User: How can a small helical protein grip a surface where charged side chains and exposed loop backbone lie among hydrophobic patches? My target is a HigA family addiction module antidote protein from an unclassified Stenotrophomonas, and my binder is a 90-residue minibinder.

Target: MSTISRTIIYPTPREHPGKVLLANYMKPLRLSVRHLACCLNVSRGRLDAVVRGRSGIDPHLSLRLGRHFRHPPLYWFELQNAYDIELAYRVYGPSVDLVRPRAYW

Starting design: MELSREERELVESVRRLYAKVEEALRRGDVSEEELAELFDEGSRYRAAFVDYLEAHPEAAEKLREEAFKLVASFIIINLEILKNILEKAQ

Co-folded model of the target and the binder:
């Protein structure tokens, strides 16, 4: 029985997706950078930079991660986009803070 | 207003990247190799930008334009990569 598909973790928007990959998938599954890079057919240097938060997940890598972990093909790419968009919102001004969240739908 | 030396370097690097990405999009013939190079360059600038803002959260407002340019650069780069993936599938 596969528990991986039932344990998909949706990280907060602020965390770099490479750190999510490391903490929520590689460490629990005991996957080294070397082993996972081999599985994904990507260079160790490329994957190492990603898990250290020094590089990002492009569409090519997202497709490979999705196939390996049985996630939707662009799941990891969407996490990367959310991270990047939030980087821009870290710099929003007080006018956005004055907008009140809607209490209900 | 006045940017520190480190802030000036961040702004200049992001502006340079954005200009390269804009030119590549205008040309319309960007190669996979050029896209990979832009992605790598942008990744270094994004990491430096994040490191700086974590250390200096008060600088966020004055660097807002460059943060948007950095994000826009990655959106463009990654959409071109997706386009190339789709074209190979045909």

Advisor: It has to cover the nonpolar surface while finding partners for the polar groups it takes out of water. The starting design approaches with helices 2 and 3. All structures and outcomes here are computed, and none has been confirmed by experiment.

User: What do S43N and V50L do in helix 2?

Advisor: Predicted affinity falls sharply from the start. Binder Asn43 keeps serine's hydrogen bond to target Ser55 and adds one to the Gly56 backbone. Binder Leu50 reaches target Tyr83 as well as Leu87. However, binder Ala47 and Phe68 lose target Arg54 and Ala88, respectively, so the local gains may disturb the wider fit.

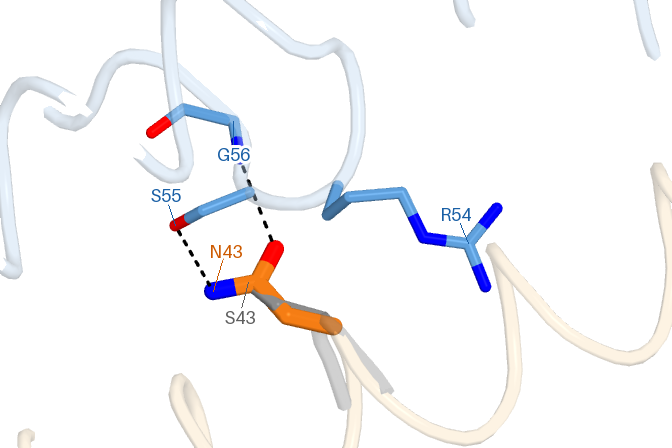
S43N beside target Arg54, Ser55 and Gly56, with the old side chain gray, the new one orange and target residues blue. Each close-up shows one of several predicted models, with close polar atoms joined by dashes; the text goes by what most predictions agree on, which may be fewer bonds.

User: What about S43Q, A47Q and V71L?

Advisor: This variant scores far below the start, with no reliable bound arrangement. The original binder residues rest against target Ser55, Arg54 and Asp84, respectively. All three replacements are larger, so crowding is plausible.

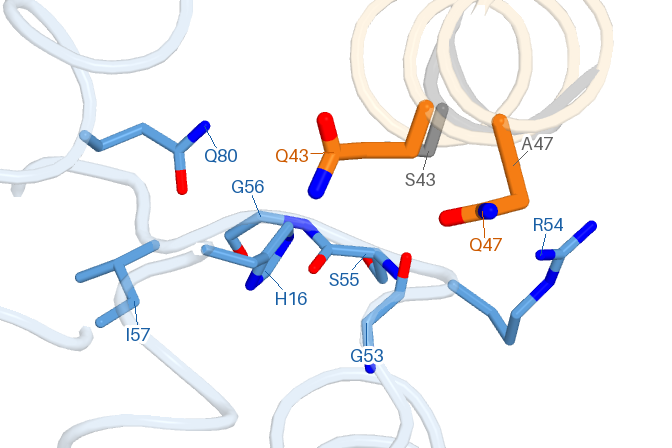
S43Q and A47Q overlaid on the earlier pose, near target Arg54, Ser55 and Gly56.

User: And S43N paired with N78Q?

Advisor: The modelled interaction gets stronger, making this the running best. Binder Asn43 again bonds to target Ser55 and Gly56. In helix 3, binder Gln78 keeps target Phe77, trades Pro59 for Asp58 and hydrogen-bonds to the Ile57 backbone, probably thanks to its extra methylene. Binder Ala47 loses target Arg54, and binder Ile81 loses target His60. Both substitutions carry forward, and V50L now looks the likelier cause of the first variant's drop.

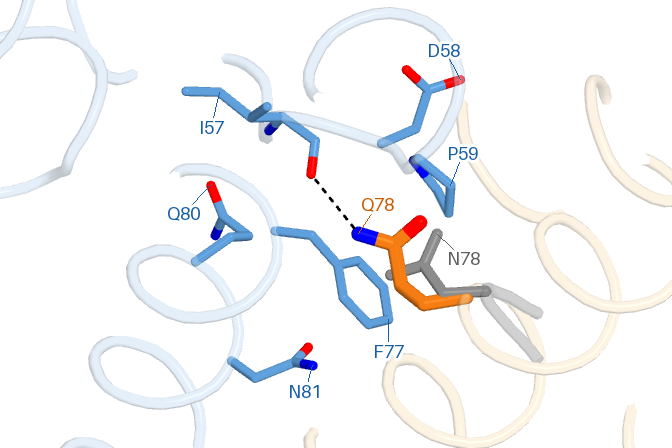
N78Q with target Ile57, Asp58, Pro59 and Phe77.

User: What happens on adding L25M, F74L and I81K?

Advisor: Predicted affinity rises, and all three join the running best. Binder Lys81 keeps isoleucine's contact with target Pro59 and adds a salt bridge to Asp58, a natural fit for a hydrocarbon stem with a positive tip. Binder Leu74 sits against target Asp84, which phenylalanine only grazes, and binder Phe39 gains target Arg46. Met25, in binder helix 1, makes no consistent contact. The salt bridge is an attractive explanation, but its effect is not isolated.

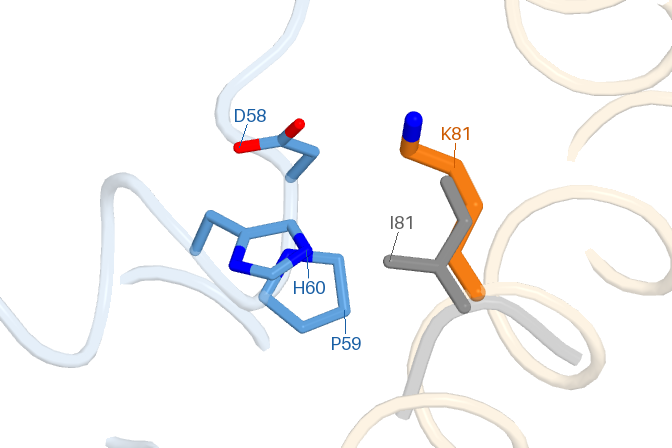
I81K beside target Asp58, Pro59 and His60.

User: How do Q78T, L79A and L82W fare?

Advisor: They score far below the running best, leaving the binder's placement uncertain. Threonine is probably too short for binder Gln78's backbone bond, and alanine trims binder Leu79's light touch on target Phe77. Tryptophan may overfill binder Leu82's place among target Pro59, Leu74 and Phe77.

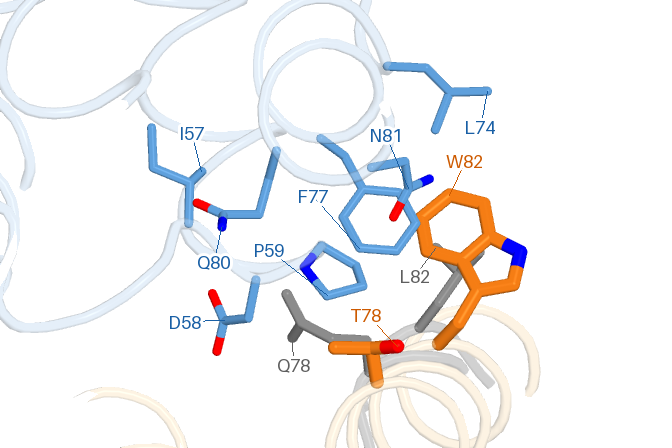
Q78T and L82W near target Ile57, Pro59, Leu74 and Phe77.

User: What of A67P, I75L and K81R in helix 3?

Advisor: This is expected to be a much weaker binder, and no dependable complex emerges. In the running best, these positions meet target Val91, Asn81 and Asp58, respectively. Proline lacks the amide hydrogen that helical bonding needs and may distort the helix, though the other substitutions could contribute.

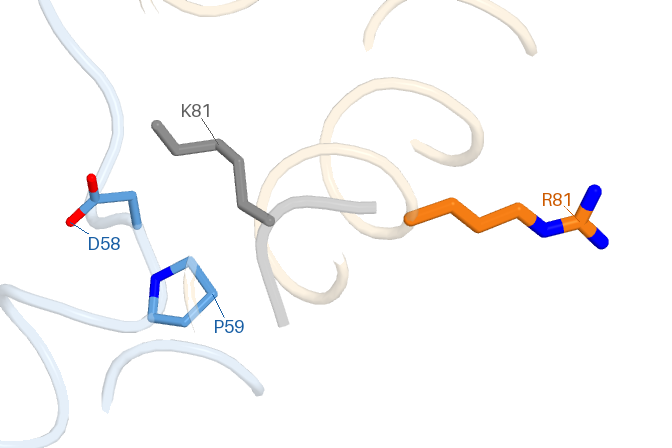
K81R superimposed on the earlier pose beside target Asp58 and Pro59.

User: Suppose the substitutions are V50L, D51E and I75N.

Advisor: Predicted affinity falls steeply, and the new contacts cannot be assigned. Added length could upset binder Val50's fit on target Leu87 or binder Asp51's salt bridge to target Arg54, even with the charge preserved. Asparagine also replaces binder Ile75's nonpolar surface against target Asn81.

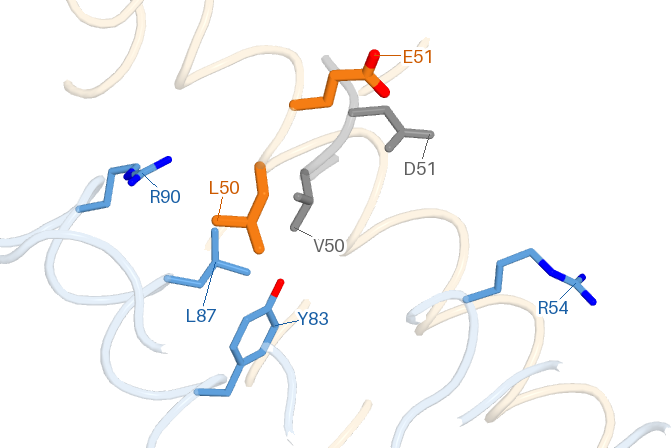
V50L and D51E with target Arg54, Tyr83, Leu87 and Arg90.

User: What do F39H and I75V give?

Advisor: The modelled interaction gets much weaker. Binder Phe39 lies against target Arg46, Gly56 and Asp58, whereas histidine only brushes the latter two. Binder Val75 gives up target Asn81 and just skims target Ile85. Both replacements are smaller, which suggests looser packing on both helices.

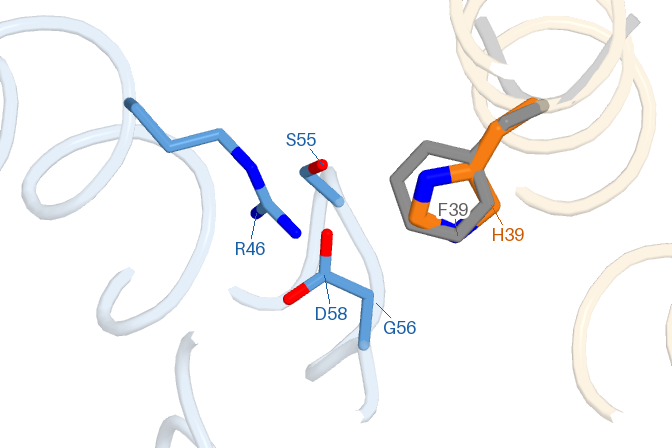
F39H near target Arg46, Gly56 and Asp58.

User: How about N43Y with A47R?

Advisor: That pair scores far below the running best. Binder Tyr43 exchanges hydrogen bonds to target Ser55 and Gly56 for ones to His16 and Gln80, while binder Arg47 brings positive charge close to target Arg54. Gains elsewhere include a salt bridge from binder Glu54 to target Arg90, but binder Phe39 and Val50 lose contacts. Repulsion and disrupted packing may outweigh the additions.

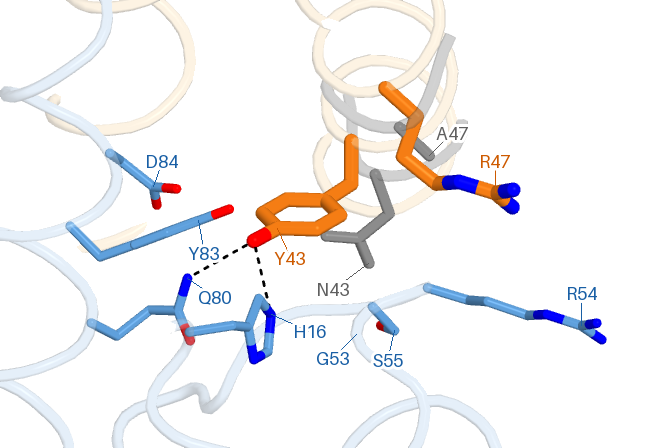
N43Y and A47R among target His16, Arg54, Ser55 and Gln80.

User: And R46L with L82F?

Advisor: A far weaker binder is expected, with no trustworthy docking geometry. Leucine cannot reproduce binder Arg46's salt bridge to target Asp84, potentially leaving that acid unpaired. At binder position 82, a rigid ring may also fit target Pro59, Leu74 and Phe77 less well than leucine.

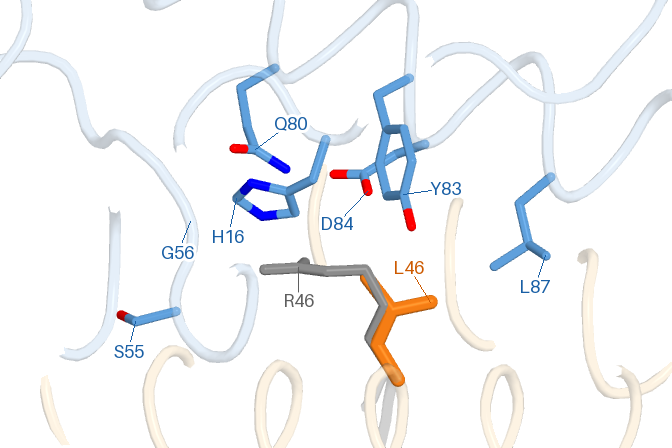
R46L placed on the earlier pose, near target Tyr83, Asp84 and Leu87.

User: What comes of A47W, L53K and Q78W?

Advisor: Predicted affinity drops a long way, and the binding mode is unresolved. Binder Ala47 only grazes target Arg54, as binder Leu53 does target Leu87, Arg90 and Val91, but light contact need not mean room for bulk or charge. Binder Trp78 probably also sacrifices the bond to target Ile57.

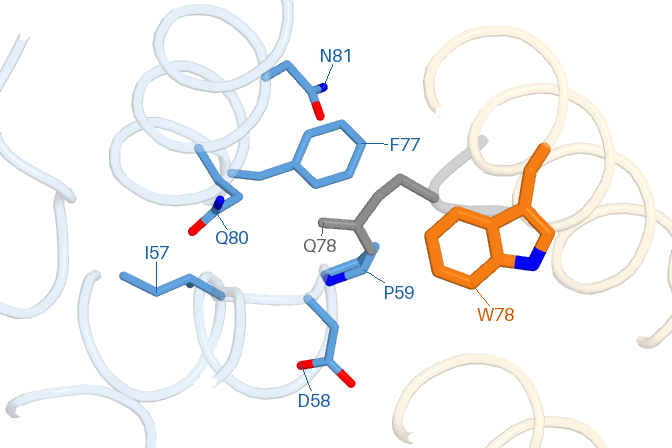
Q78W overlaid on the earlier pose by target Ile57, Asp58 and Phe77.

User: What about F39Y, L74I and Q78N?

Advisor: The variant scores below the running best. Binder Tyr39 gains a hydrogen bond to the target Gly56 backbone but leaves target Arg46. Binder Ile74 scarcely reaches target Asp84, and binder Asn78 loses the bond to target Ile57. Binder Val71, Ile75 and Lys81 also shed contacts, suggesting that even conservative substitutions can loosen helix 3.

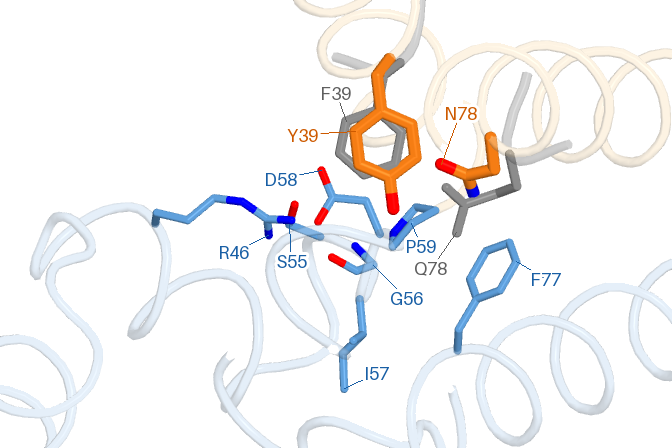
Q78N and F39Y with target Arg46, Gly56, Ile57 and Phe77.

User: And if Q78N comes with R46Q?

Advisor: The modelled interaction weakens greatly. Binder Gln46 offers target Asp84 a hydrogen bond in place of a salt bridge and loses target Tyr83. Binder Asn78 again misses the target Ile57 backbone, while binder Val50, Leu74 and Ile75 lose their packing. Polarity alone seems a poor substitute for charge and reach.

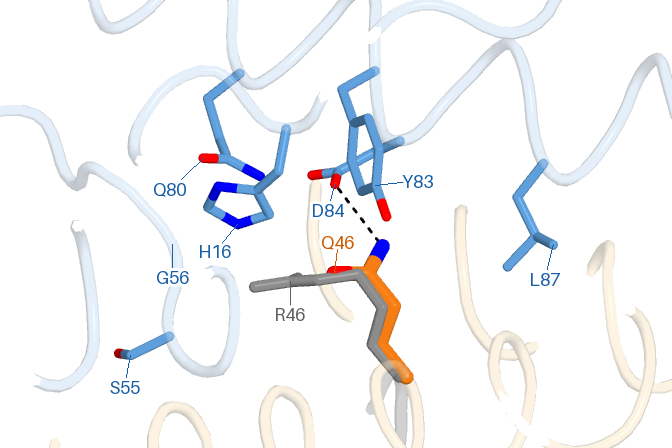
R46Q beside target Tyr83, Asp84 and Leu87.

User: How does R46H with L79W compare?

Advisor: Predicted affinity falls. Binder His46 loses the salt bridge to target Asp84 and only skims Leu87 and Tyr92. Binder Trp79 rests on target Phe77, which leucine hardly reaches, and hydrogen-bonds to Asn81. The binder shifts, bringing its Ala67 and Val71 onto target Tyr92 while its Phe39, Val50 and Arg64 lose contacts. The new arrangement apparently does not repay those losses.

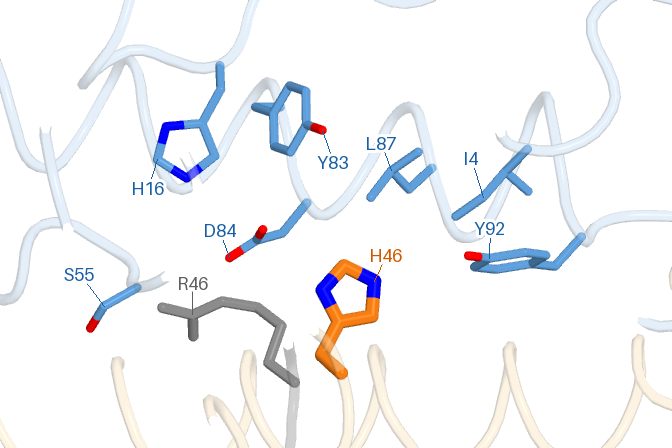
R46H with target Asp84, Leu87 and Tyr92.

User: What is the effect of F39E and L74Y?

Advisor: They score far below the running best, without a credible bound structure. Glutamate at binder position 39 would replace an aromatic face with negative charge near target Asp58. Tyrosine may be too bulky where binder Leu74 meets target Asp84.

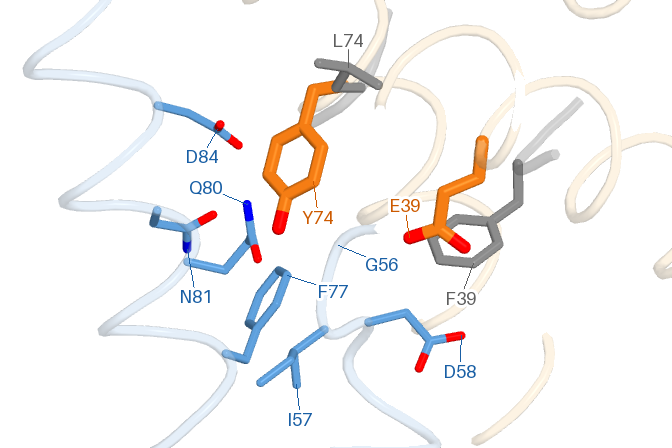
F39E and L74Y near target Gly56, Asp58 and Asp84.

User: And D51V, I75L and K81R together?

Advisor: The expected result is a much weaker binder. Binder Val51 loses the salt bridge to target Arg54. Binder Arg81 keeps the bridge to target Asp58 but approaches the positive target Arg46. Binder Leu75 retains target Asn81 and adds target Ile85. Contacts around binder Phe39 and Arg46 rearrange, and binder Asn43 loses its bond to target Ser55. Poorer charge matching is a plausible cause.

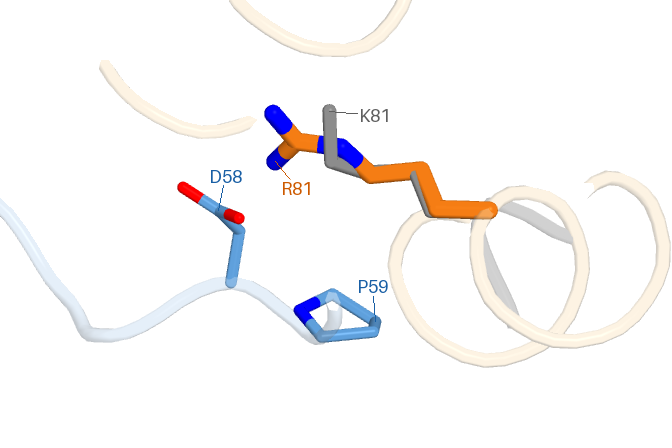
K81R beside target Asp58 and Pro59.

User: What do F39K, E61Y and Q78V do?

Advisor: Predicted affinity falls heavily, and no clear placement emerges. Binder Lys39 would put positive charge near target Arg46, and the binder Val78 side chain cannot hydrogen-bond to target Ile57. Binder Glu61 only brushes target Val91, so contacts say little about that substitution.

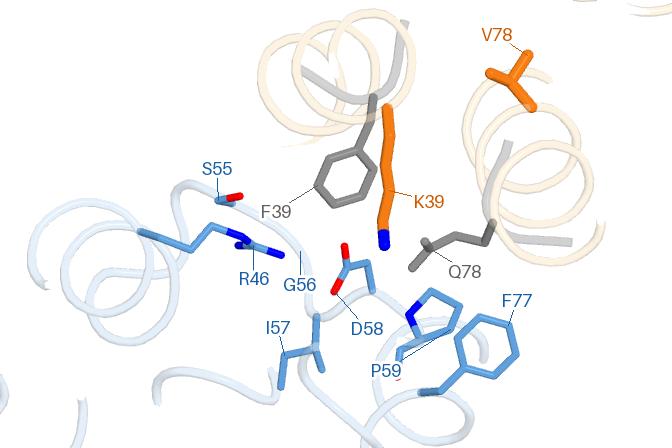
Q78V and F39K superimposed on the earlier pose, near target Arg46, Ile57 and Asp58.

User: Which design comes out best overall?

Advisor: The one carrying L25M, S43N, F74L, N78Q and I81K. It scores far above the start, and its interface is predicted with confidence.

Final design: MELSREERELVESVRRLYAKVEEAMRRGDVSEEELAELFDEGNRYRAAFVDYLEAHPEAAEKLREEAFKLVASLIIIQLEKLKNILEKAQ

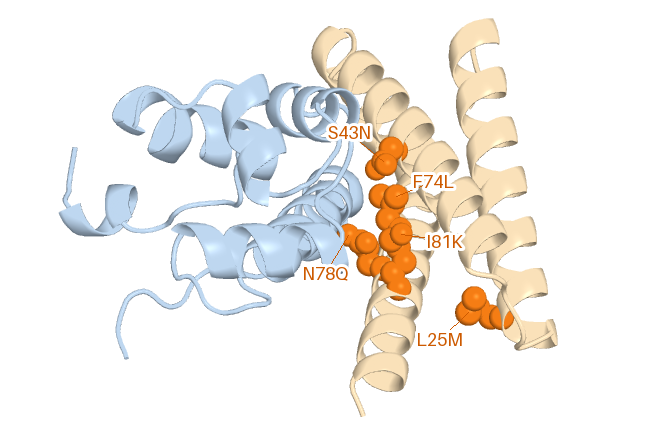
The whole final complex, with the target pale blue, the binder pale orange and side chains that differ from the start as orange spheres.

User: So what does this target want from a binder?

Advisor: The predictions favor amides that reach the target's loop backbone: binder Asn43 for target Gly56, and binder Gln78 for target Ile57. They also favor complementary charges, with binder Arg46, Asp51 and Lys81 facing target Asp84, Arg54 and Asp58, respectively.

Around these, the preferred packing uses an aromatic ring at binder position 39 and moderately sized aliphatic side chains. Binder Val50 covers target Leu87, while binder Val71, Leu74 and Ile75 line the target helix from Asn81 to Ala88. Binder Leu82 and Ile85 gather around target Pro59, and binder Ala60, Arg64, Ala67 and Phe68 cover the patch formed by target Val91 and Tyr92.

Because the substitutions come in groups, individual preferences remain inferences. Together, the predictions argue against removing salt bridges, shortening binder Gln78, placing like charges together, putting proline in helix 3 or adding bulk where side chains already fit. They favor new contacts that leave the existing polar pairings intact.